# Side-chain preferences of a nanobody against a SleB-domain protein

## The target and its site

The target is a cell wall hydrolase SleB domain-containing protein, and the chain studied here may represent a single domain of it.

Target sequence: MSFLVCWLALTLNIYTEAGGEGTKGMELIADTVVTRVHNKKYPNDICKVVLQPNQFNWTKRLKSKDFNGLLRYQEKVFAERKFGDKERHAYFQAAQIAYKVMKPGYTPKYRYIHFYSGSDKPYWAKGKRAYKYGNHYFLRE

The site is largely helical. It brings together target residues near the N-terminus (L4, W7, L8, T11), a stretch from F67 to F78, and another from R88 to A95. The binder is a nanobody of 115 residues with three binding loops, CDR1, CDR2 and CDR3.

Starting design: QLQLVESGGGLVQAGGSMRLSCAASRNVNLPYMGWHRQAPGKQRELVAKIFGARITYADSVKGRFTISRDNTKNTVYLQMNSLKVEDTAVYYCAARELIMYDLYWGQGTQVTVSS

Predicted complex (target, then binder):
């Protein structure tokens, strides 16, 4: 997939997962994707990590996992009744973060590989140390 | 700042043809490029657009107008055939960069169709 397709995919992922969490919350999500790219258990490609089945719920709503499907999804985000000035700013911040982490030689600031949101701990997180930030819990293993 | 420059408008007789061009000032990926028009006293309306791989036409121009683009020049074209007096309007080029919410607009080019 081209750089622009992956940039759009990662932007949508960061925004959908953490658009309400501020810059650090969005950076944590972006660095989780990059950390996965460098892990043997995951694809070595940002687009493939973002679009992995059952990893990020928003991807289930894509009509197709290609550029046209991503563009249609972006339009749905823009058409949301709550997409005002704050949301536009968060979206552009997500895009800037996505662009930064996609540059050659980028090293993640945060090296978590899993996260969950809300109060219900998934079974795979039981007994493991988690870093809480905002509404997310991040795990190194 | 992205700028859009339209050209090719003017006066044409009904039944004639005209080709509009719109060039973007930067070589960037523009997933949306299109043409809108505004007749006197009317709201601006979509004429034709290219959005990703999809092309859309207003019903009033289907079969008569053809939109195309040259990605190497970031240029979009509107070929207008079988022109009618009702096609008289200012034609605006519109584009959107990837990730951008708002459309960029050109200054417009007048198309006048005389009977």
């Amino acid at each position: 997939m081209s750089f622009l397709v992956c940039w759009l995919a990662l932007t949508l992922n960061i925004y959908t997962e953490a658009g309400g969490e501020g810059t650090k919350g969005m950076e944590l999500i972006a660095d989780t994707v990059v950390t996965r790219v460098h892990n043997k258990k995951y694809p070595n490609d940002i687009c493939k990590v973002v679009l992995q089945p059952n990893q990020f719920n928003w991807t289930k709503r894509l009509k197709s996992k290609d550029f046209n499907g991503l563009l249609r999804y972006q339009e749905k985000v823009f058409a949301e009744r709550k997409f005002g000035d704050k949301e536009r700013h968060a979206y552009f911040q997500a895009a800037q973060i996505a662009y930064k982490v996609m540059k050659p030689g980028y090293t993640p600031k945060y090296r978590y590989i899993h996260f969950y949101s809300g109060s219900d701990k998934p079974y795979w997180a039981k007994g493991k140390r988690a870093y809480k930030y905002g509404n997310h819990y991040f795990l190194r293993e | 700042q992205l700028q859009l420059v339209e050209s090719g408008g003017g006066l044409v007789q009904a039944g004639g043809s005209m080709r509009l061009s719109c060039a973007a000032s930067r070589n960037v990926n523009l997933p949306y490029m299109g043409w809108h028009r505004q007749a006197p006293g009317k709201q601006r309306e979509l004429v034709a657009k290219i959005f990703g791989a999809r092309i859309t036409y207003a019903d009033s121009v289907k079969g008569r107008f053809t939109i195309s683009r040259d990605n190497t020049k970031n240029t979009v074209y509107l070929q207008m055939n079988s022109l009618k007096v009702e096609d008289t309007a200012v034609y605006y080029c519109a584009a959107r960069e990837l990730i951008m919410y708002d459309l960029y607009w050109g200054q417009g080019t007048q198309v006048t169709v005389s009977s």

Numbering is sequential along each chain and follows no antibody scheme. All structures and binding outcomes here are model predictions, so experiments might show something different. Each round modifies the best design so far, called the reference, and is compared with it.

## Positions across the three loops

Round 1 makes the CDR1 substitution P31I. The starting design cannot be placed reliably on the target, so P31 has no assignable partners. If P31I is introduced, binding is predicted to weaken. The variant's placement is also uncertain, leaving no structural explanation, and proline stays.

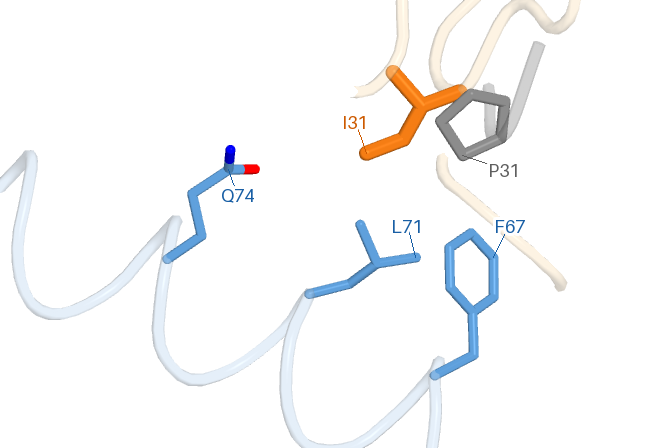
P31I with target F67, L71 and Q74; in close-ups the old side chain is gray, the new one orange and the target's residues blue. The close-ups each come from a single predicted structure, whose polar contacts are dashed; a bond that most other predictions lack is treated as absent in the text.

Round 2 makes R54Q in CDR2, where the arginine's contacts are likewise unknown. Relative to the reference, R54Q is expected to bind about the same. Removing the charge yields no dependable binding geometry, and the substitution is not kept.

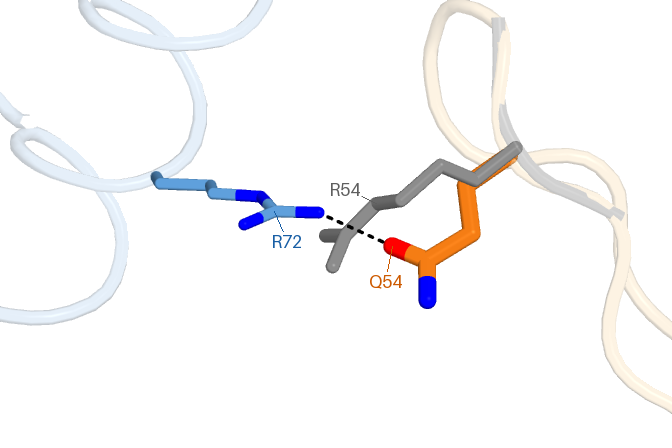
R54Q with target R72.

Round 3 makes G52M, replacing a CDR2 glycine whose partners are undefined. The variant loses predicted affinity. It too lacks a reliable placement, so contacts cannot explain the loss, and the starting design remains the reference.

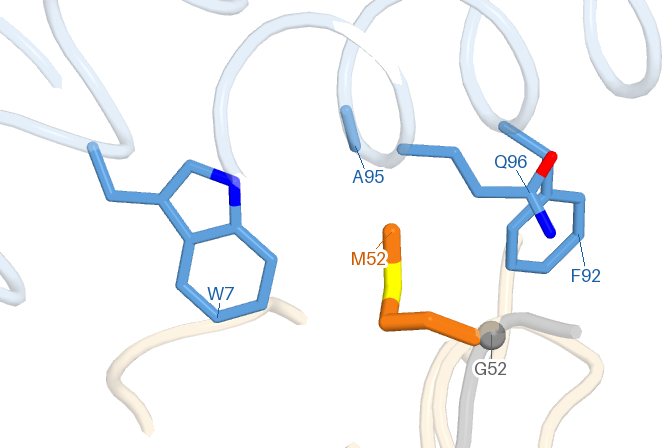
G52M with target W7, F92, A95 and Q96, the old binder laid onto the new pose.

Round 4 makes Y101P in CDR3, again with no assignable contacts for the old residue. The model indicates that Y101P greatly strengthens the interface. The binder now adopts a well-defined position, with P101 against target F78, F83 and Y91. Proline restricts the backbone and offers a compact nonpolar ring, so it may both shape the loop and fit this aromatic patch. The variant becomes the reference.

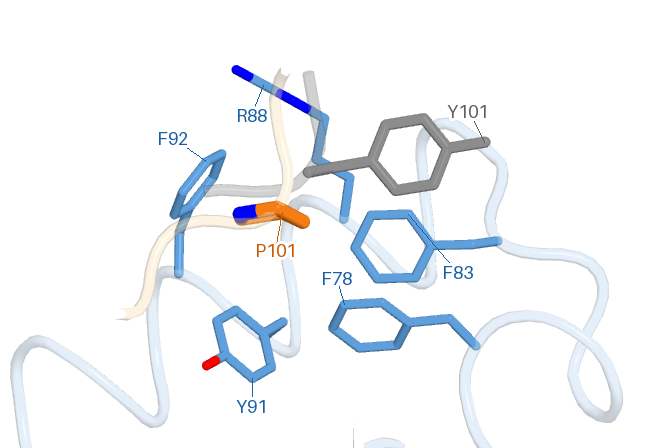
Y101P with target F78, F83, R88, Y91 and F92.

## CDR2 and the middle of CDR3

Round 5 combines K49N and I99D. In the reference, binder K49 forms a salt bridge with target E75. Binder I99 lies against target L4, W7, L8 and T11 and makes backbone hydrogen bonds to Q74 and Y91. Judged against the reference, the variant's modelled hold is far looser, and it can no longer be placed with confidence. Losing a salt bridge and putting a carboxylate among nonpolar groups could both be costly, but their effects cannot be separated. Neither is kept.

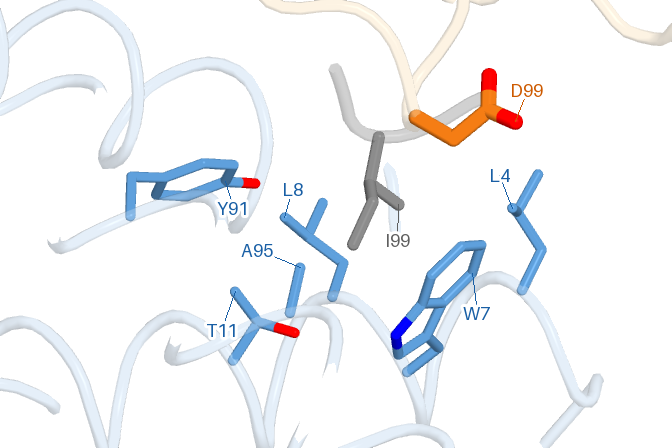
I99D with target L4, W7, L8, T11, Y91 and A95, the variant laid onto the earlier design's pose.

Round 6 pairs R54N with I99V. Binder R54 sits near the similarly charged target R72, and I99 has the contacts just described. If both are introduced, binding is expected to weaken. N54 only grazes target R72, while V99 gains target A95 but loses L4 and the bond to Y91. The smaller valine may fill the site less well, although neither substitution is tested alone. The reference stands.

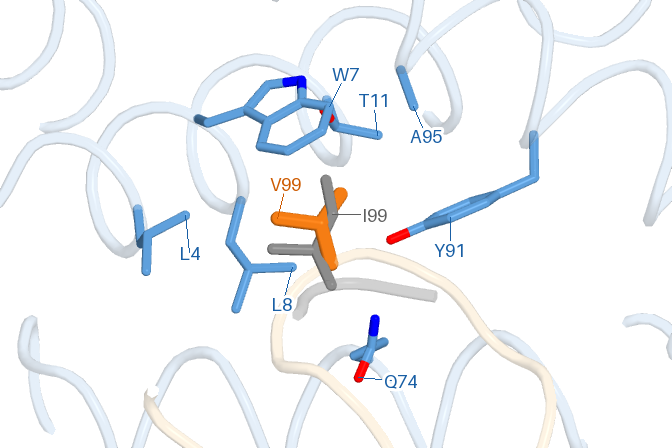
I99V with target L4, W7, L8, T11, Q74, Y91 and A95.

Round 7 makes F51L and A53D in CDR2. F51 rests on target L71 and E75, and A53 makes a backbone hydrogen bond to target N68. Relative to the reference, the pair is predicted to bind better. L51 keeps the old partners and adds target R72, while D53 adds packing and a further hydrogen bond with target N68.

CDR3 also adjusts: R96 meets target F78 and P101 meets target R88, while I99 loses its backbone bonds to the target. In CDR1, P31 leaves target F67. A closer fit of CDR2 along the helix may underlie the gain, but this round cannot apportion it. Both substitutions are carried forward.

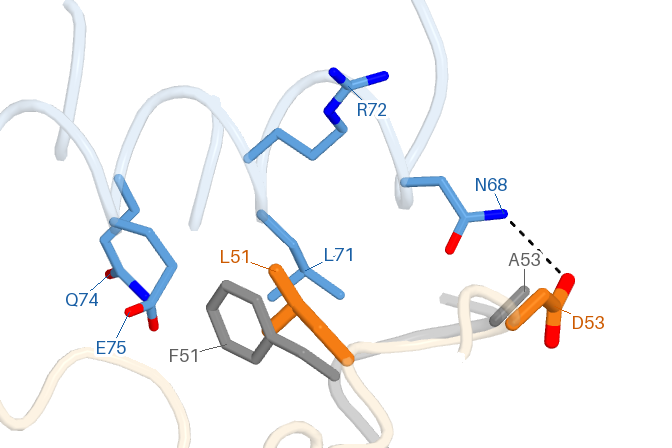
F51L and A53D with target N68, L71, R72, Q74 and E75.

Round 8 makes L51F, restoring phenylalanine where leucine touches target L71, R72 and E75. The variant suffers a large loss of computed affinity. F51 retains target L71 and E75 but not R72. Because binder D53 is unchanged, this isolates a preference for leucine, which plausibly fits the helix better than a broad, rigid ring. L51 stays.

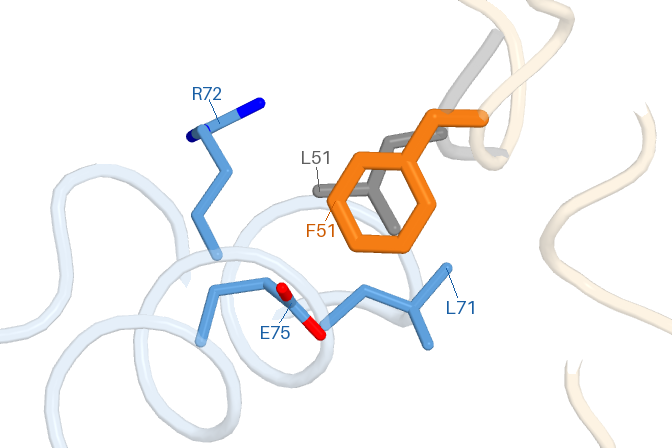
L51F with target L71, R72 and E75.

## The aromatic patch and the CDR1 edge

Round 9 makes P101L, replacing a proline that now contacts target F78, F83 and R88. According to the model, P101L greatly weakens the interface. Leucine touches the same residues, although binder R96 loses target F78. Such similar contacts explain little, suggesting that proline's shape or backbone restraint matters more than hydrophobicity alone. Proline is retained.

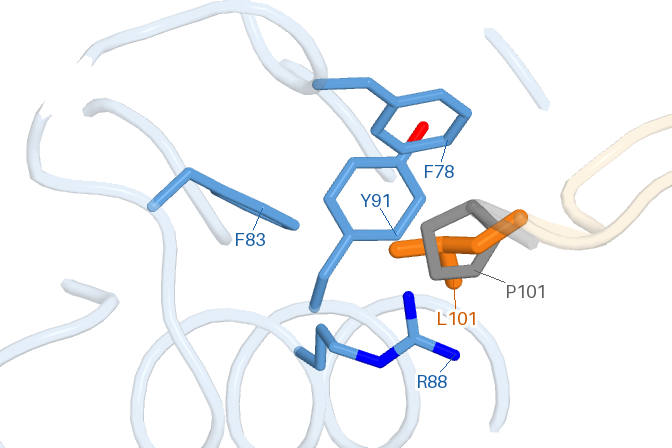
P101L with target F78, F83, R88 and Y91.

Round 10 makes N29Y in CDR1, where asparagine touches target L4. Judged against the reference, the predicted hold is about as firm. Tyrosine keeps that contact and reaches target F67, and binder I99 regains its backbone bond to target Q74. The added contact may be too peripheral to matter, and N29 stays.

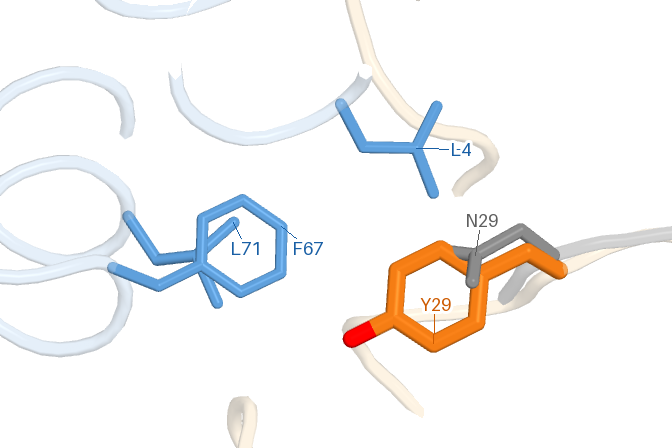
N29Y with target L4, F67 and L71.

Round 11 makes P31V, replacing a proline that lies against target L71. If P31V is introduced, binding is predicted to stay about the same. Valine touches target F67 as well as L71. The salt bridge to target E75 passes from binder R96 to K49, and binder R96 and L98 gain hydrogen bonds to target Q74. Meanwhile, binder L98 and P101 lose target W7 and F83, respectively. These exchanges may cancel out, and the reference is unchanged.

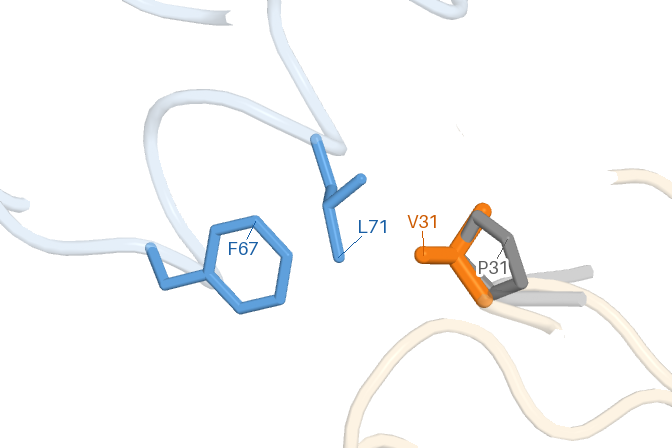
P31V with target F67 and L71.

Round 12 makes P101A, removing the ring that meets target F78, F83 and R88. Relative to the reference, P101A is expected to bind worse. Alanine keeps both phenylalanines but loses target R88, and binder L98 loses target L8. This change further along the loop is consistent with proline organizing CDR3. The substitution is dropped.

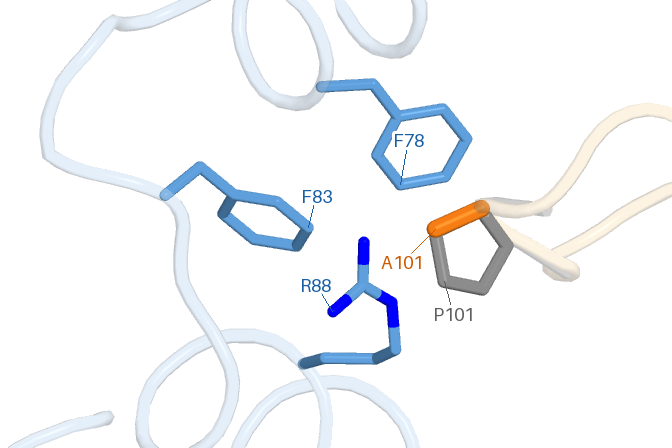
P101A with target F78, F83 and R88.

## Around target E75, W7 and F78

Round 13 makes L51K, replacing the leucine seated on target L71, R72 and E75. The variant loses much of its predicted affinity. Lysine forms a salt bridge with target E75 but gives up the packing. Binder R96, L98 and I99 gain hydrogen bonds to target Q74, while binder D53, R96 and P101 lose packing against target N68, F78 and R88, respectively. The new polar contacts apparently cannot replace leucine's nonpolar fit, and L51 is retained.

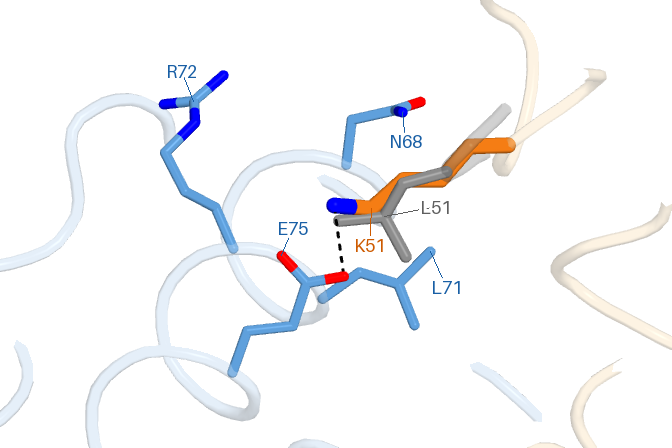
L51K with target N68, L71, R72 and E75.

Round 14 makes I99R, where isoleucine occupies a pocket lined by target W7, L8, T11, Y91 and A95. The model indicates a much weaker interface. Arginine packs only against target W7. Binder K49 replaces R96 in the salt bridge to target E75, binder L98 gains a backbone bond to target Q74, and binder N29 leaves target L4. The largely nonpolar pocket probably accommodates a charge poorly, and I99 stays.

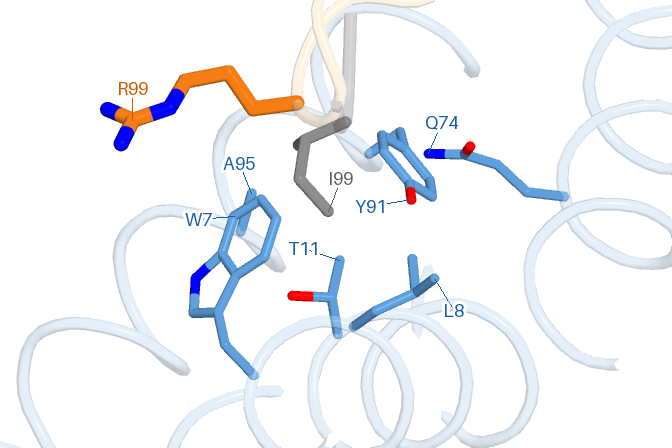
I99R with target W7, L8, T11, Q74, Y91 and A95.

Round 15 makes I99W, replacing the same isoleucine in the same pocket. Judged against the reference, the modelled hold is neither appreciably firmer nor looser. Tryptophan preserves all of isoleucine's packing partners. Binder R96 and L98 gain hydrogen bonds to target Q74, while binder N29, D53 and L98 lose packing against target L4, N68 and W7, respectively. The pocket seems to tolerate more hydrophobic bulk without rewarding it, and the reference stands.

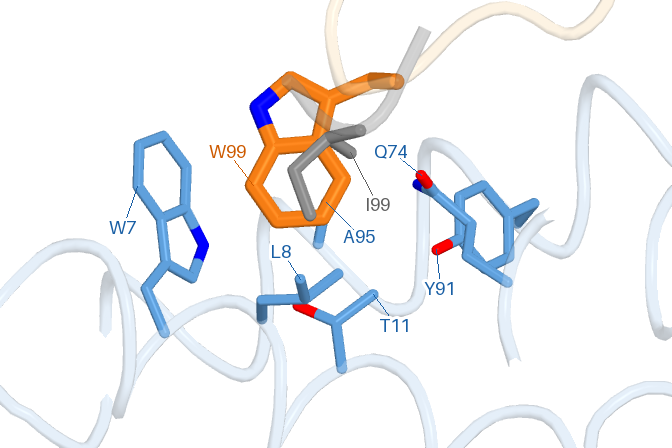
I99W with target W7, L8, T11, Q74, Y91 and A95.

Round 16 makes Y32R in CDR1, where tyrosine only brushes target E75. If Y32R is introduced, binding is predicted to improve. R32 itself has no persistent partner on the target. Binder K49 gains a salt bridge to target E75, and binder R96 and L98 gain hydrogen bonds to target Q74. Binder L98, I99 and P101 lose target W7, T11 and F83, respectively. Similar shifts accompany P31V without benefit, so contacts do not readily explain the result, though a longer-range attraction to target E75 is possible. The variant becomes the reference.

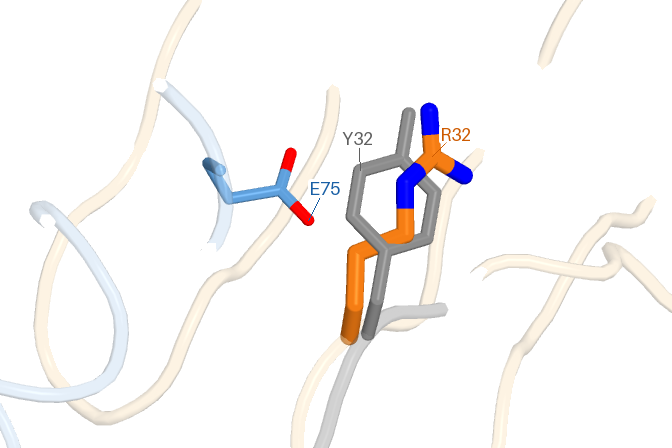
Y32R with target E75.

Round 17 makes P101S, at a proline that now rests on target F78 alone. Relative to the reference, P101S is expected to bind far worse. Serine touches target F78 and F83. Binder I99 gains target T11 and A95 but loses its backbone bonds to Q74 and Y91, and binder M100 loses target Y91. A small polar residue may leave the loop less well organized and suit the aromatic patch poorly. Proline stays.

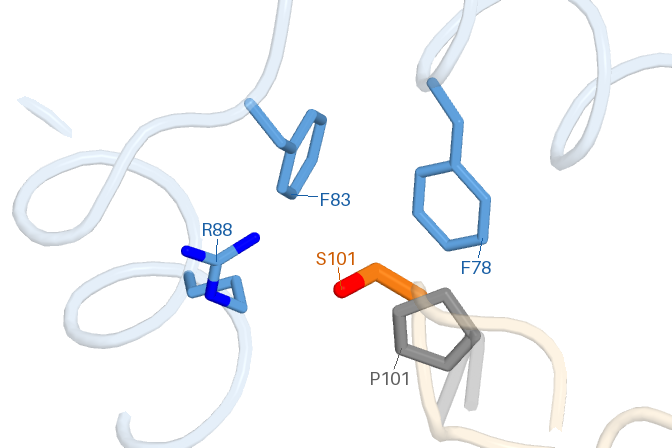
P101S with target F78, F83 and R88.

## The interface as a whole

The best design is the reference from round 16. It carries Y32R, F51L, A53D and Y101P and is predicted to bind far better than the start, with a confidently modelled interface.

Final design: QLQLVESGGGLVQAGGSMRLSCAASRNVNLPRMGWHRQAPGKQRELVAKILGDRITYADSVKGRFTISRDNTKNTVYLQMNSLKVEDTAVYYCAARELIMPDLYWGQGTQVTVSS

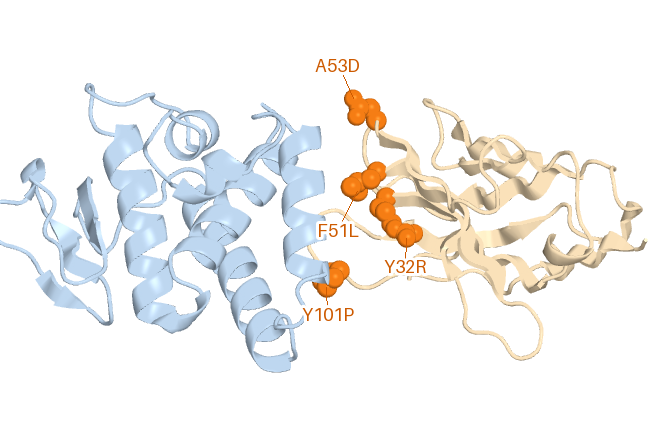
The whole final complex, with the target pale blue, the binder pale orange and the side chains that differ from the start as orange spheres.

The predictions favor a hydrophobic CDR3 segment with polar contacts on either side. Binder L98 lies against target L4, L8 and F67, binder I99 against target W7, L8 and Y91, and binder M100 against target Y91 and F92. Flanking them, binder R96 and D102 form salt bridges with target E75 and R88, respectively. Of these binder positions only 99 is varied, and it is best served by a substantial nonpolar side chain, either isoleucine or tryptophan. At binder position 101, beside target F78, proline is preferred to tyrosine, leucine, alanine and serine.

Along the target helix from N68 to E75, the predictions favor leucine at binder position 51, accompanied here by a hydrogen-bonding aspartate at 53 and a salt-bridging lysine at 49, whose separate contributions are untested. In CDR1 they favor arginine over tyrosine at 32, while extra packing from 29 or 31 brings no evident benefit. The choices they most clearly disfavor are a charge at 99, phenylalanine or lysine at 51, and the loss of proline at 101.